The binder, a nanobody, covered a surface of the sporulation protein YabP from Oscillospiraceae formed mostly by strands, where hydrophobic side chains lay among polar and charged ones. The structures and the effects on binding described here were all computed by prediction, and none was measured.

Target sequence: MSEALMHDIVIENRKRLSATGIQNVDSYEDDCIVAQSECGEIVIKGHELKISRLSVETGDMTVDGNIDSVSYNAPKVSGSFFSRVFK

Starting binder sequence: QVQLVESGGGLVQAGGSLRLSCAASGFSSRILLMAWYRQAPGKQRELVAAILGADNTNYADFVKGRFTISRGNAKNTVYLQMNSLSVEDTAVYYCATPENVFRPDSYYYWGQGTQVTVSS

Co-folded model of the target and the binder:
């Protein structure tokens, strides 16, 4: 229970974003990082963004840079049973 | 469309230095993990160095401070600075990146390799 990969996010001074429960990083650009979590897709927008820490085992991720916004999109419904069956 | 191209290999005397480069193209974003591997004749391919994110580096034990992996200014470019080379470093050096670092069984993209030959 306490070891569950819960998703939390902390933004310090808009210079450092620390997240837990990251399951994938879909896009990694200087001005935009897109990642997947248990709570959905996370879009981090900013400037001079760099991933300074990433643990695939714990899902911990640290982003340094200038953070302008963080938004969530609903989890994408993909890899459906039909795709797997009819391929 | 995805392509990794190594360069900088060659013949060098023991104790010498070489700098390998890897340029990756066909990727839509910055590559999260880039790594150097090597394979000597008759031996298994082995990890040399890797860089995760901006500057989180990891090295095989045999490197022992002689090699340095770094990212270049150009997008998706990495270098391997190889100093104090010995005959045991003779191998084909490959640049590689996993499709998805979060999957232990991820497919890896590989370059064609660049030959490093160290003469005594």
């Amino acid at each position: 229970m306490s070891e569950a990969l819960m998703h939390d996010i902390v933004i310090e001074n808009r210079k450092r974003l620390s997240a837990t429960g990251i399951q994938n990083v879909d896009s990694y650009e200087d001005d935009c990082i897109v990642a997947q979590s248990e709570c959905g897709e996370i879009v981090i927008k900013g400037h001079e963004l760099k991933i300074s820490r990433l643990s695939v085992e714990t899902g911990d991720m640290t982003v340094d840079g200038n953070i302008d916004s963080v938004s969530y999109n609903a989890p994408k419904v993909s890899g459906s049973f039909f795709s797997r069956v009819f391929k | 469309q995805v392509q990794l191209v190594e360069s900088g290999g060659g013949l060098v005397q023991a104790g010498g230095s070489l700098r390998l480069s890897c340029a990756a193209s066909g990727f839509s974003s910055r590559i999260l993990l880039m790594a150097w591997y090597r394979q000597a004749p008759g031996k298994q391919r082995e990890l040399v160095a890797a860089i995760l994110g901006a500057d989180n580096t990891n090295y095989a034990d045999f490197v022992k401070g002689r090699f340095t992996i770094s990212r270049g200014n150009a997008k998706n470019t990495v270098y391997l600075q190889m100093n104090s080379l010995s005959v045991e470093d003779t191998a084909v050096y490959y640049c590689a990146t996993p499709e998805n670092v979060f999957r232990p069984d991820s497919y890896y993209y590989w370059g064609q390799g660049t030959q490093v030959t160290v003469s005594s």

Residues are numbered sequentially along each chain, without an antibody numbering scheme. Each mutant was made from the best design up to that point, called the reference, and compared with it. The starting binder was the first reference.

## Mutant 1: Asn100Arg

Arginine replaced Asn100 in the binder's CDR3, which had hydrogen-bonded to target Asn24. The resulting complex was predicted to be far looser than with the reference. The mutant could not be placed reliably on the target. A long, charged side chain may have been a poor fit where a short amide had sufficed. Asn100 was retained.

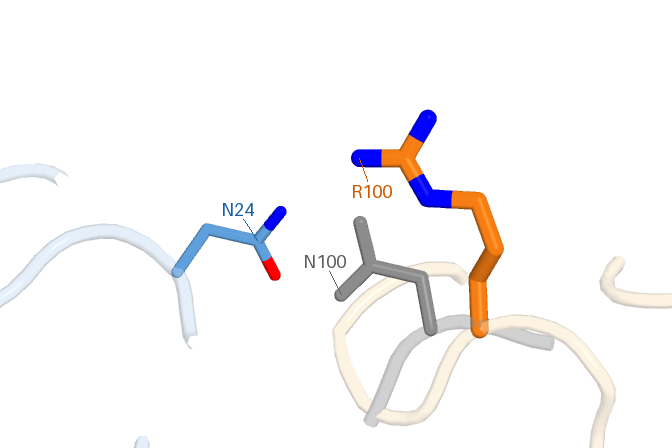
Asn100Arg beside target Asn24, with the old side chain in gray, the new one in orange and the target in blue. The close-ups each come from a single predicted structure, whose polar contacts are dashed; the text counts only contacts that most of the models share.

## Mutant 2: Phe102Met

Phe102 in CDR3, which lay against target Ile22, Gln23, Asn24, Val25, Leu54 and Val56, became methionine. Relative to the reference, this mutant was expected to bind worse, and it was dropped. Methionine lost touch with target Ile22 and Val25 while keeping the other contacts. Although hydrophobic, its thin, flexible chain probably filled the site less fully than the flat ring.

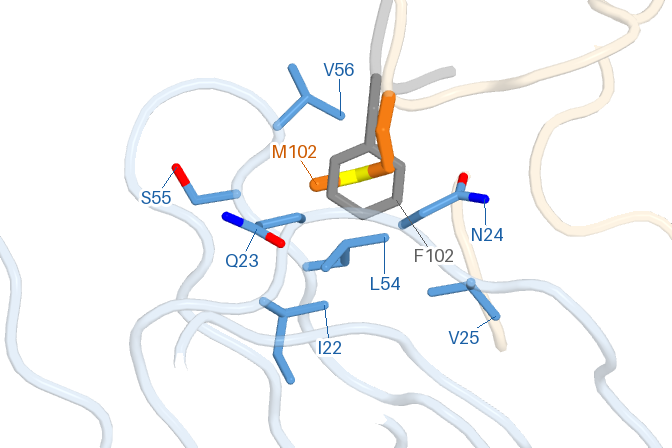
Phe102Met with target Ile22 to Val25 and Leu54 to Val56.

## Mutant 3: Asn100Thr

Threonine took the place of binder Asn100, the hydrogen-bond partner of target Asn24. Were the binder to take on this substitution, the prediction was for essentially no change in binding. Threonine also bonded to Asn24, suggesting that a compact hydroxyl side chain could do the amide's job. The reference stayed as it was.

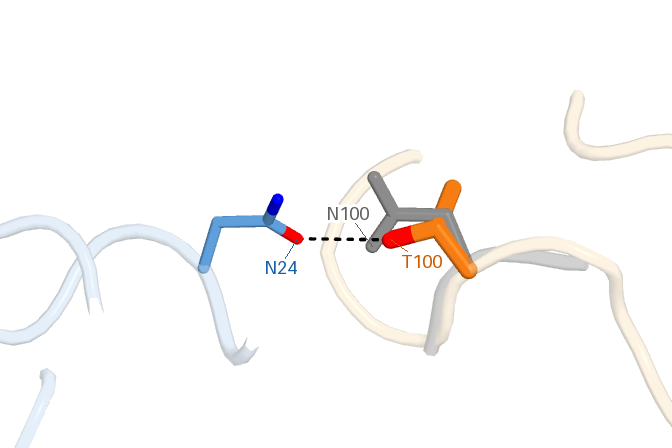
Asn100Thr next to target Asn24.

## Mutant 4: Asn100Leu and Phe102Leu

Two CDR3 residues became leucine: Asn100, which bonded to target Asn24, and Phe102, which covered the patch around target Val25, Leu54 and Val56. On evaluation, this binder was predicted to bind far more weakly than the reference and was set aside. No dependable model of the complex emerged. Leucine offers neither a hydrogen-bonding side chain nor an aromatic ring, so either substitution, or both, could have been responsible.

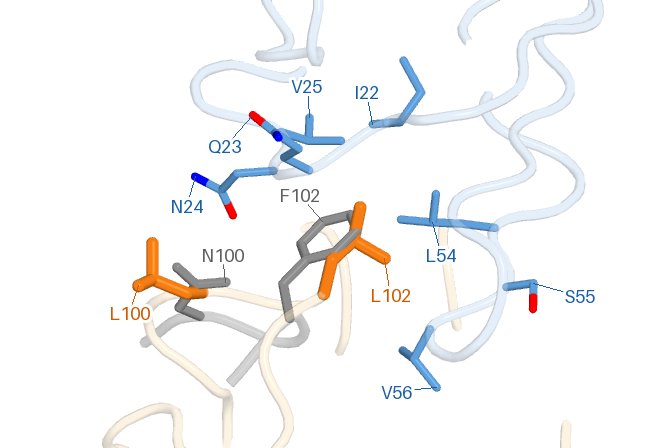
Asn100Leu and Phe102Leu with target Ile22 to Val25 and Leu54 to Val56.

## Mutant 5: Ala54Gln

Binder Ala54 in CDR2, which touched target Lys50 and shared a backbone hydrogen bond with target Ile51, became glutamine. The modelled interface was about as stable as before, and alanine was kept. Glutamine preserved both contacts, plausibly because a bond between backbones depends little on the side chain. Elsewhere, binder Arg30 gained a hydrogen bond to target Tyr28, but lost one to the backbone of Glu29 and its packing against Asp30.

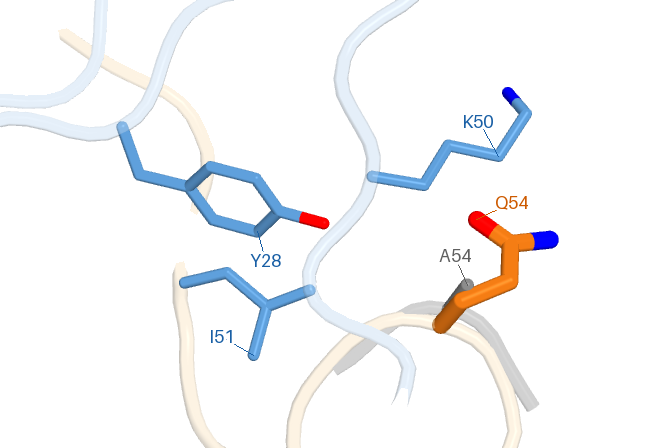
Ala54Gln near target Tyr28, Lys50 and Ile51.

## Mutant 6: Ser29Tyr

Tyrosine replaced binder Ser29, a CDR1 residue resting against target Tyr28 and Glu29. The complex bearing this substitution was computed to be much looser than the reference complex, so serine stayed. The binder's position on the target became uncertain. Serine may have sat too close to the target strand to leave room for a bulky ring.

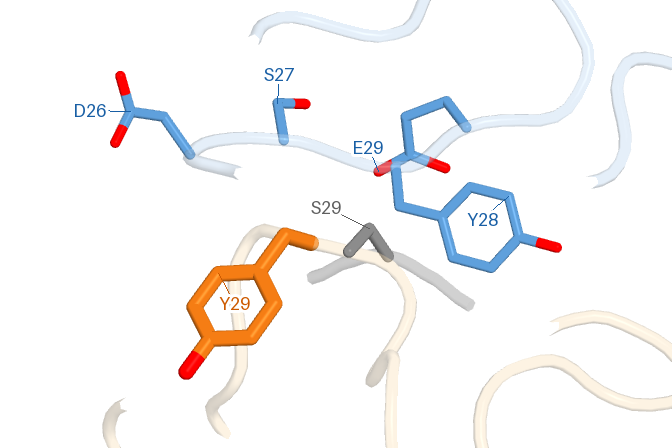
Ser29Tyr alongside target Asp26, Ser27, Tyr28 and Glu29.

## Mutant 7: Gly53Leu

Binder Gly53 in CDR2, which only grazed target Tyr28 and Ile51, became leucine. Compared with the reference, the mutant was predicted to bind better, and it became the new reference. Leucine packed against target Ile51, Arg53 and Leu54, probably burying nonpolar surface that glycine could not cover.

Other contacts shifted too. Binder Ser29 gained a backbone hydrogen bond to target Glu29, and binder Asn100 now packed against target Asn24. Binder Arg30 stopped resting on target Glu29, and binder Ala54 lost its contacts with target Lys50 and Ile51, losses that the gains apparently outweighed.

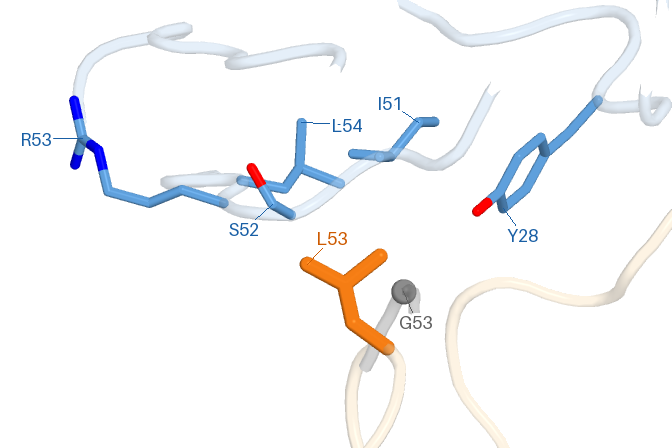
Gly53Leu with target Tyr28 and Ile51 to Leu54.

## Mutant 8: Ser28Arg

Binder Ser28 in CDR1, in marginal contact with target Glu29, became arginine. With this substitution, the expected result was about the same binding, and the reference was unchanged. Arginine also hardly reached Glu29, and binder Ser29 lost its packing against that residue. The opposite charges formed no salt bridge, which may explain the lack of effect.

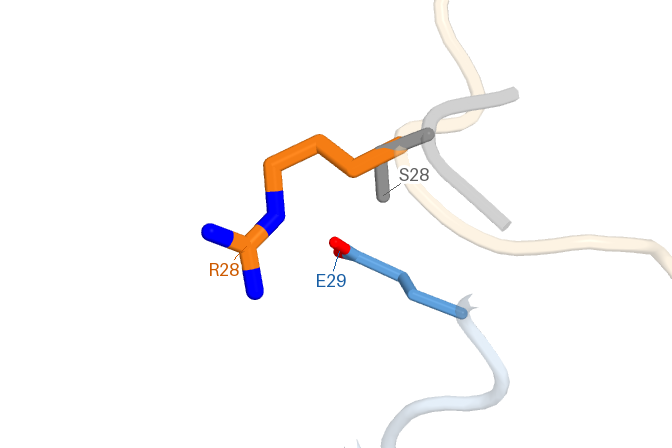
Ser28Arg near target Glu29.

## Mutant 9: Arg30Tyr and Phe102Leu

Binder Arg30 in CDR1 became tyrosine, and Phe102 became leucine. Arg30 had packed against target Tyr28 and paired with its backbone, formed a salt bridge with Asp30 and hydrogen-bonded to the backbone of Leu49. Phe102 had covered its usual patch, here extending to target Gly59. This binder was predicted to bind much more weakly than the reference and was discarded. It had no trustworthy pose. Losing the salt bridge and shrinking the hydrophobic contact were both plausible causes, and their effects could not be separated.

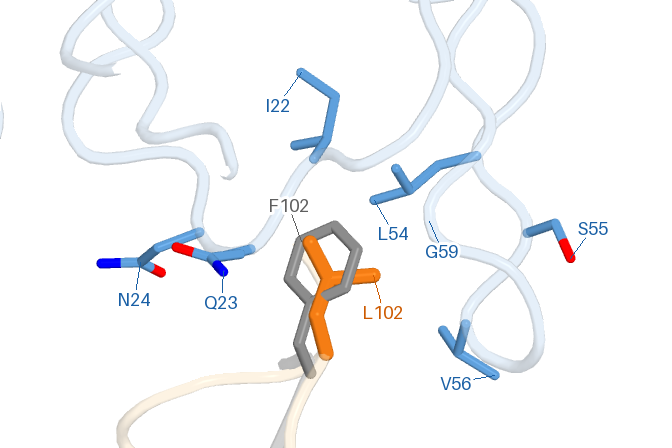
Phe102Leu with target Ile22 to Asn24, Leu54 to Val56 and Gly59.

## Mutant 10: Ser28Arg and Asn100Ser

Arginine again replaced binder Ser28, at the fringe of target Glu29, while serine replaced Asn100, which leaned on target Asn24. The interface was modelled as more stable, and both substitutions entered the reference. Ser100 hydrogen-bonded to Asn24, whereas Arg28 still only brushed Glu29. Binder Ser29 exchanged its contacts with target Glu29 for a hydrogen bond to target Ser27, and framework Lys75 lost its salt bridge to Glu29.

Since Ser28Arg alone had made little difference, the gain probably came from the small serine fitting well against Asn24, although a joint effect remained possible.

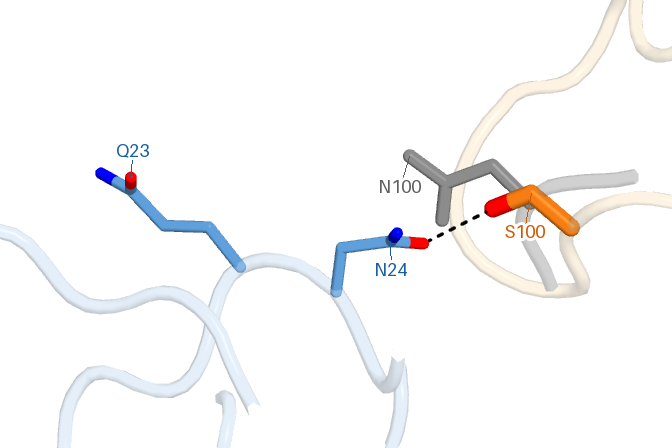
Asn100Ser beside target Gln23 and Asn24.

## Mutant 11: Ile31Leu

Binder Ile31 in CDR1, which had no consistent contact with the target, became leucine. The complex was predicted to be tighter than with the reference, and Leu31 was carried forward. Leucine made no lasting contact either, so the contacts did not explain the gain. An indirect effect on the shape of CDR1 was one possibility.

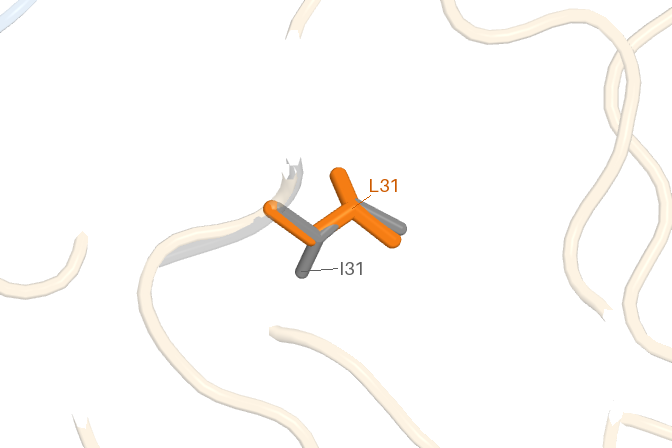
Ile31Leu, with no target residue near enough to be drawn.

## Mutant 12: Leu53Glu

Glutamate replaced binder Leu53, which lay against target Ile51, Arg53 and Leu54. Relative to the reference, the mutant was expected to bind far worse, and leucine was kept. Glutamate hydrogen-bonded to target Tyr28, packed against Tyr28 and Ile51, and formed a salt bridge with Lys50, while binder Ala54 picked up target Ser52. However, the contacts of this position with target Arg53 and Leu54 were gone. The new polar bonds probably could not repay the lost packing and the cost of stripping water from a carboxylate.

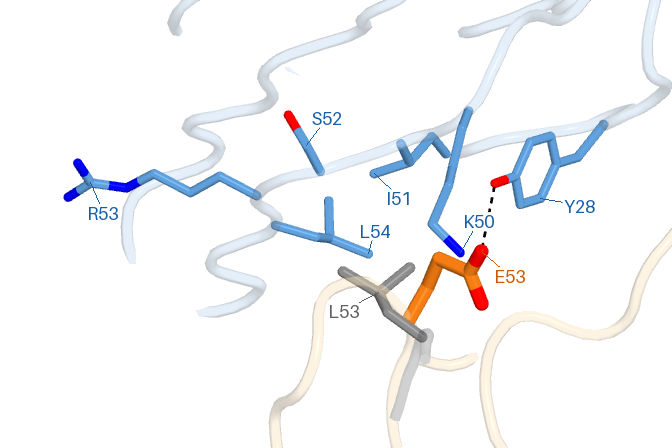
Leu53Glu with target Tyr28 and Lys50 to Leu54.

## Mutant 13: Leu53Asp

The same binder leucine, in contact with target Ile51, Arg53 and Leu54, became aspartate. Had the binder adopted this substitution, the computed result would have been a large loss of binding, so the reference stood. No reliable arrangement of the complex was found. Together with the glutamate result, this suggested that the site suited a nonpolar side chain over an acid, despite the target's nearby Lys50 and Arg53.

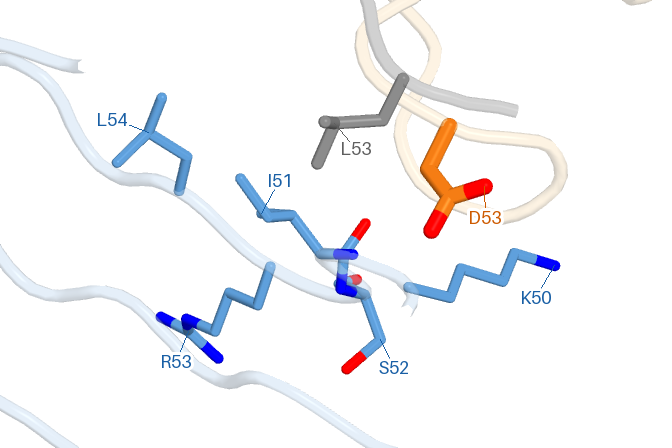
Leu53Asp alongside target Lys50 to Leu54.

## Mutant 14: Ser100His

Binder Ser100, hydrogen-bonded to target Asn24, became histidine. When evaluated, this binder had far weaker predicted binding than the reference and was not kept. Histidine scarcely touched Asn24. Binder Val101 lost target Val56 and Phe102 lost target Val25, although binder Arg30 gained a hydrogen bond to the backbone of target Glu29. The larger side chain may have pushed the neighbouring CDR3 residues out of place.

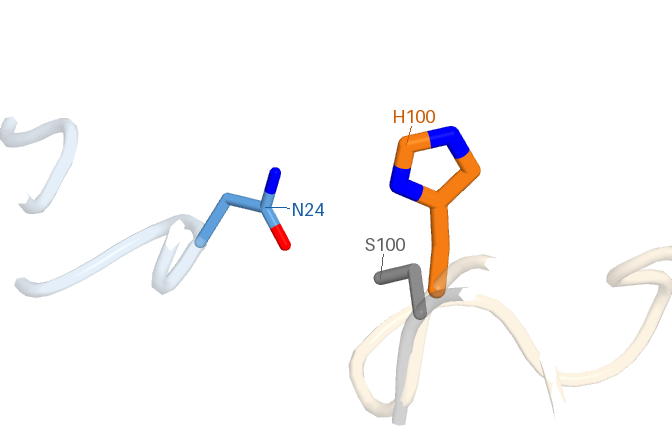
Ser100His next to target Asn24.

## Mutant 15: Arg30Tyr and Phe102Val

Tyrosine replaced binder Arg30, which engaged target Tyr28, Asp30 and Leu49, and valine replaced Phe102 on the patch around target Val25, Leu54 and Val56. The interface was predicted to be far less stable, and neither substitution was retained. The binder could not be positioned with confidence. Tyrosine lacks arginine's charge and valine is much smaller than phenylalanine, so both may have contributed, but neither was tested alone.

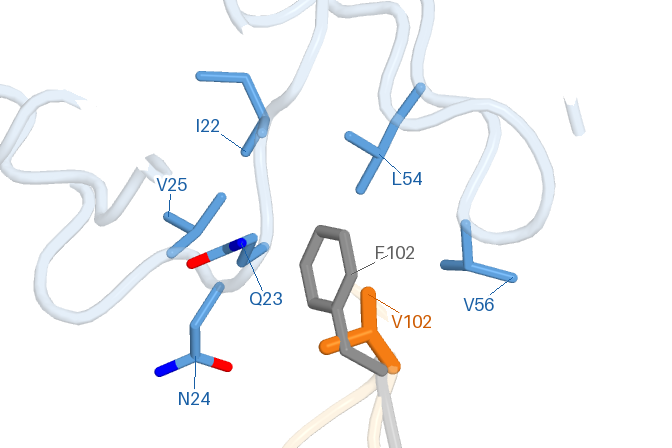
Phe102Val laid onto the earlier design's pose, with target Ile22 to Val25, Leu54 and Val56.

## Mutant 16: Phe102Tyr

Tyrosine added a hydroxyl to the ring of binder Phe102, which contacted target Ile22 to Val25, Leu54 and Val56. The complex was modelled as far looser than with the reference, and phenylalanine stayed. Tyrosine lost target Ile22 and Leu54 but kept the rest, and binder Arg30 gained a hydrogen bond to the backbone of target Glu29. The hydroxyl probably found neither room nor a polar partner, shifting the ring off part of the patch.

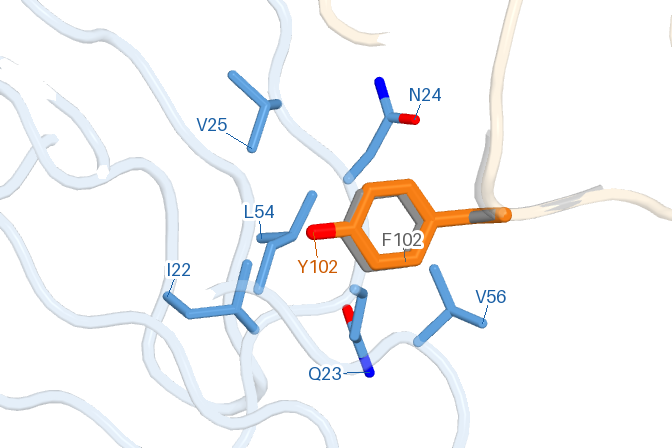
Phe102Tyr with target Ile22 to Val25, Leu54 and Val56.

## The resulting design

The best design was mutant 11, which carried Ser28Arg, Ile31Leu, Gly53Leu and Asn100Ser. It was predicted to bind far better than the starting binder, and its interface was modelled with confidence.

Final binder sequence: QVQLVESGGGLVQAGGSLRLSCAASGFRSRLLLMAWYRQAPGKQRELVAAILLADNTNYADFVKGRFTISRGNAKNTVYLQMNSLSVEDTAVYYCATPESVFRPDSYYYWGQGTQVTVSS

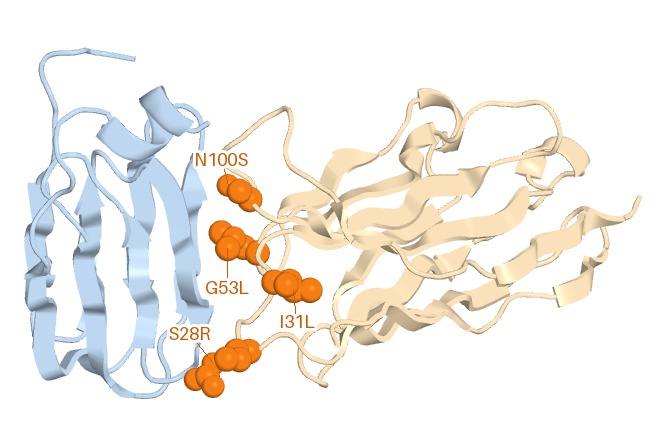
The whole final complex, with the target in pale blue, the binder in pale orange and the side chains that differ from the start as orange spheres.

## What the predictions favored

The predictions favored hydrophobic cover around target Leu54, supplied by binder Phe102 and Leu53. Phenylalanine did better at 102 than methionine or tyrosine, and leucine did better at 53 than glycine or either acid. Binder Leu32 and Val101 added nonpolar contacts nearby but were never varied.

Around that core, the favored binder had a small polar residue at 100, probably best as serine, bonded to target Asn24, and a serine at 29 against target Ser27 and Tyr28. It also kept Arg30, which linked target Tyr28, Asp30 and Leu49, although that residue was only ever replaced together with Phe102. Leucine was preferred to isoleucine at binder position 31 for no evident reason, and position 28 accepted serine or arginine.

The predictions argued against bulky side chains at binder positions 29 and 100, a thinner or hydroxyl-bearing residue at 102, and negative charge at 53, even when it brought a new salt bridge.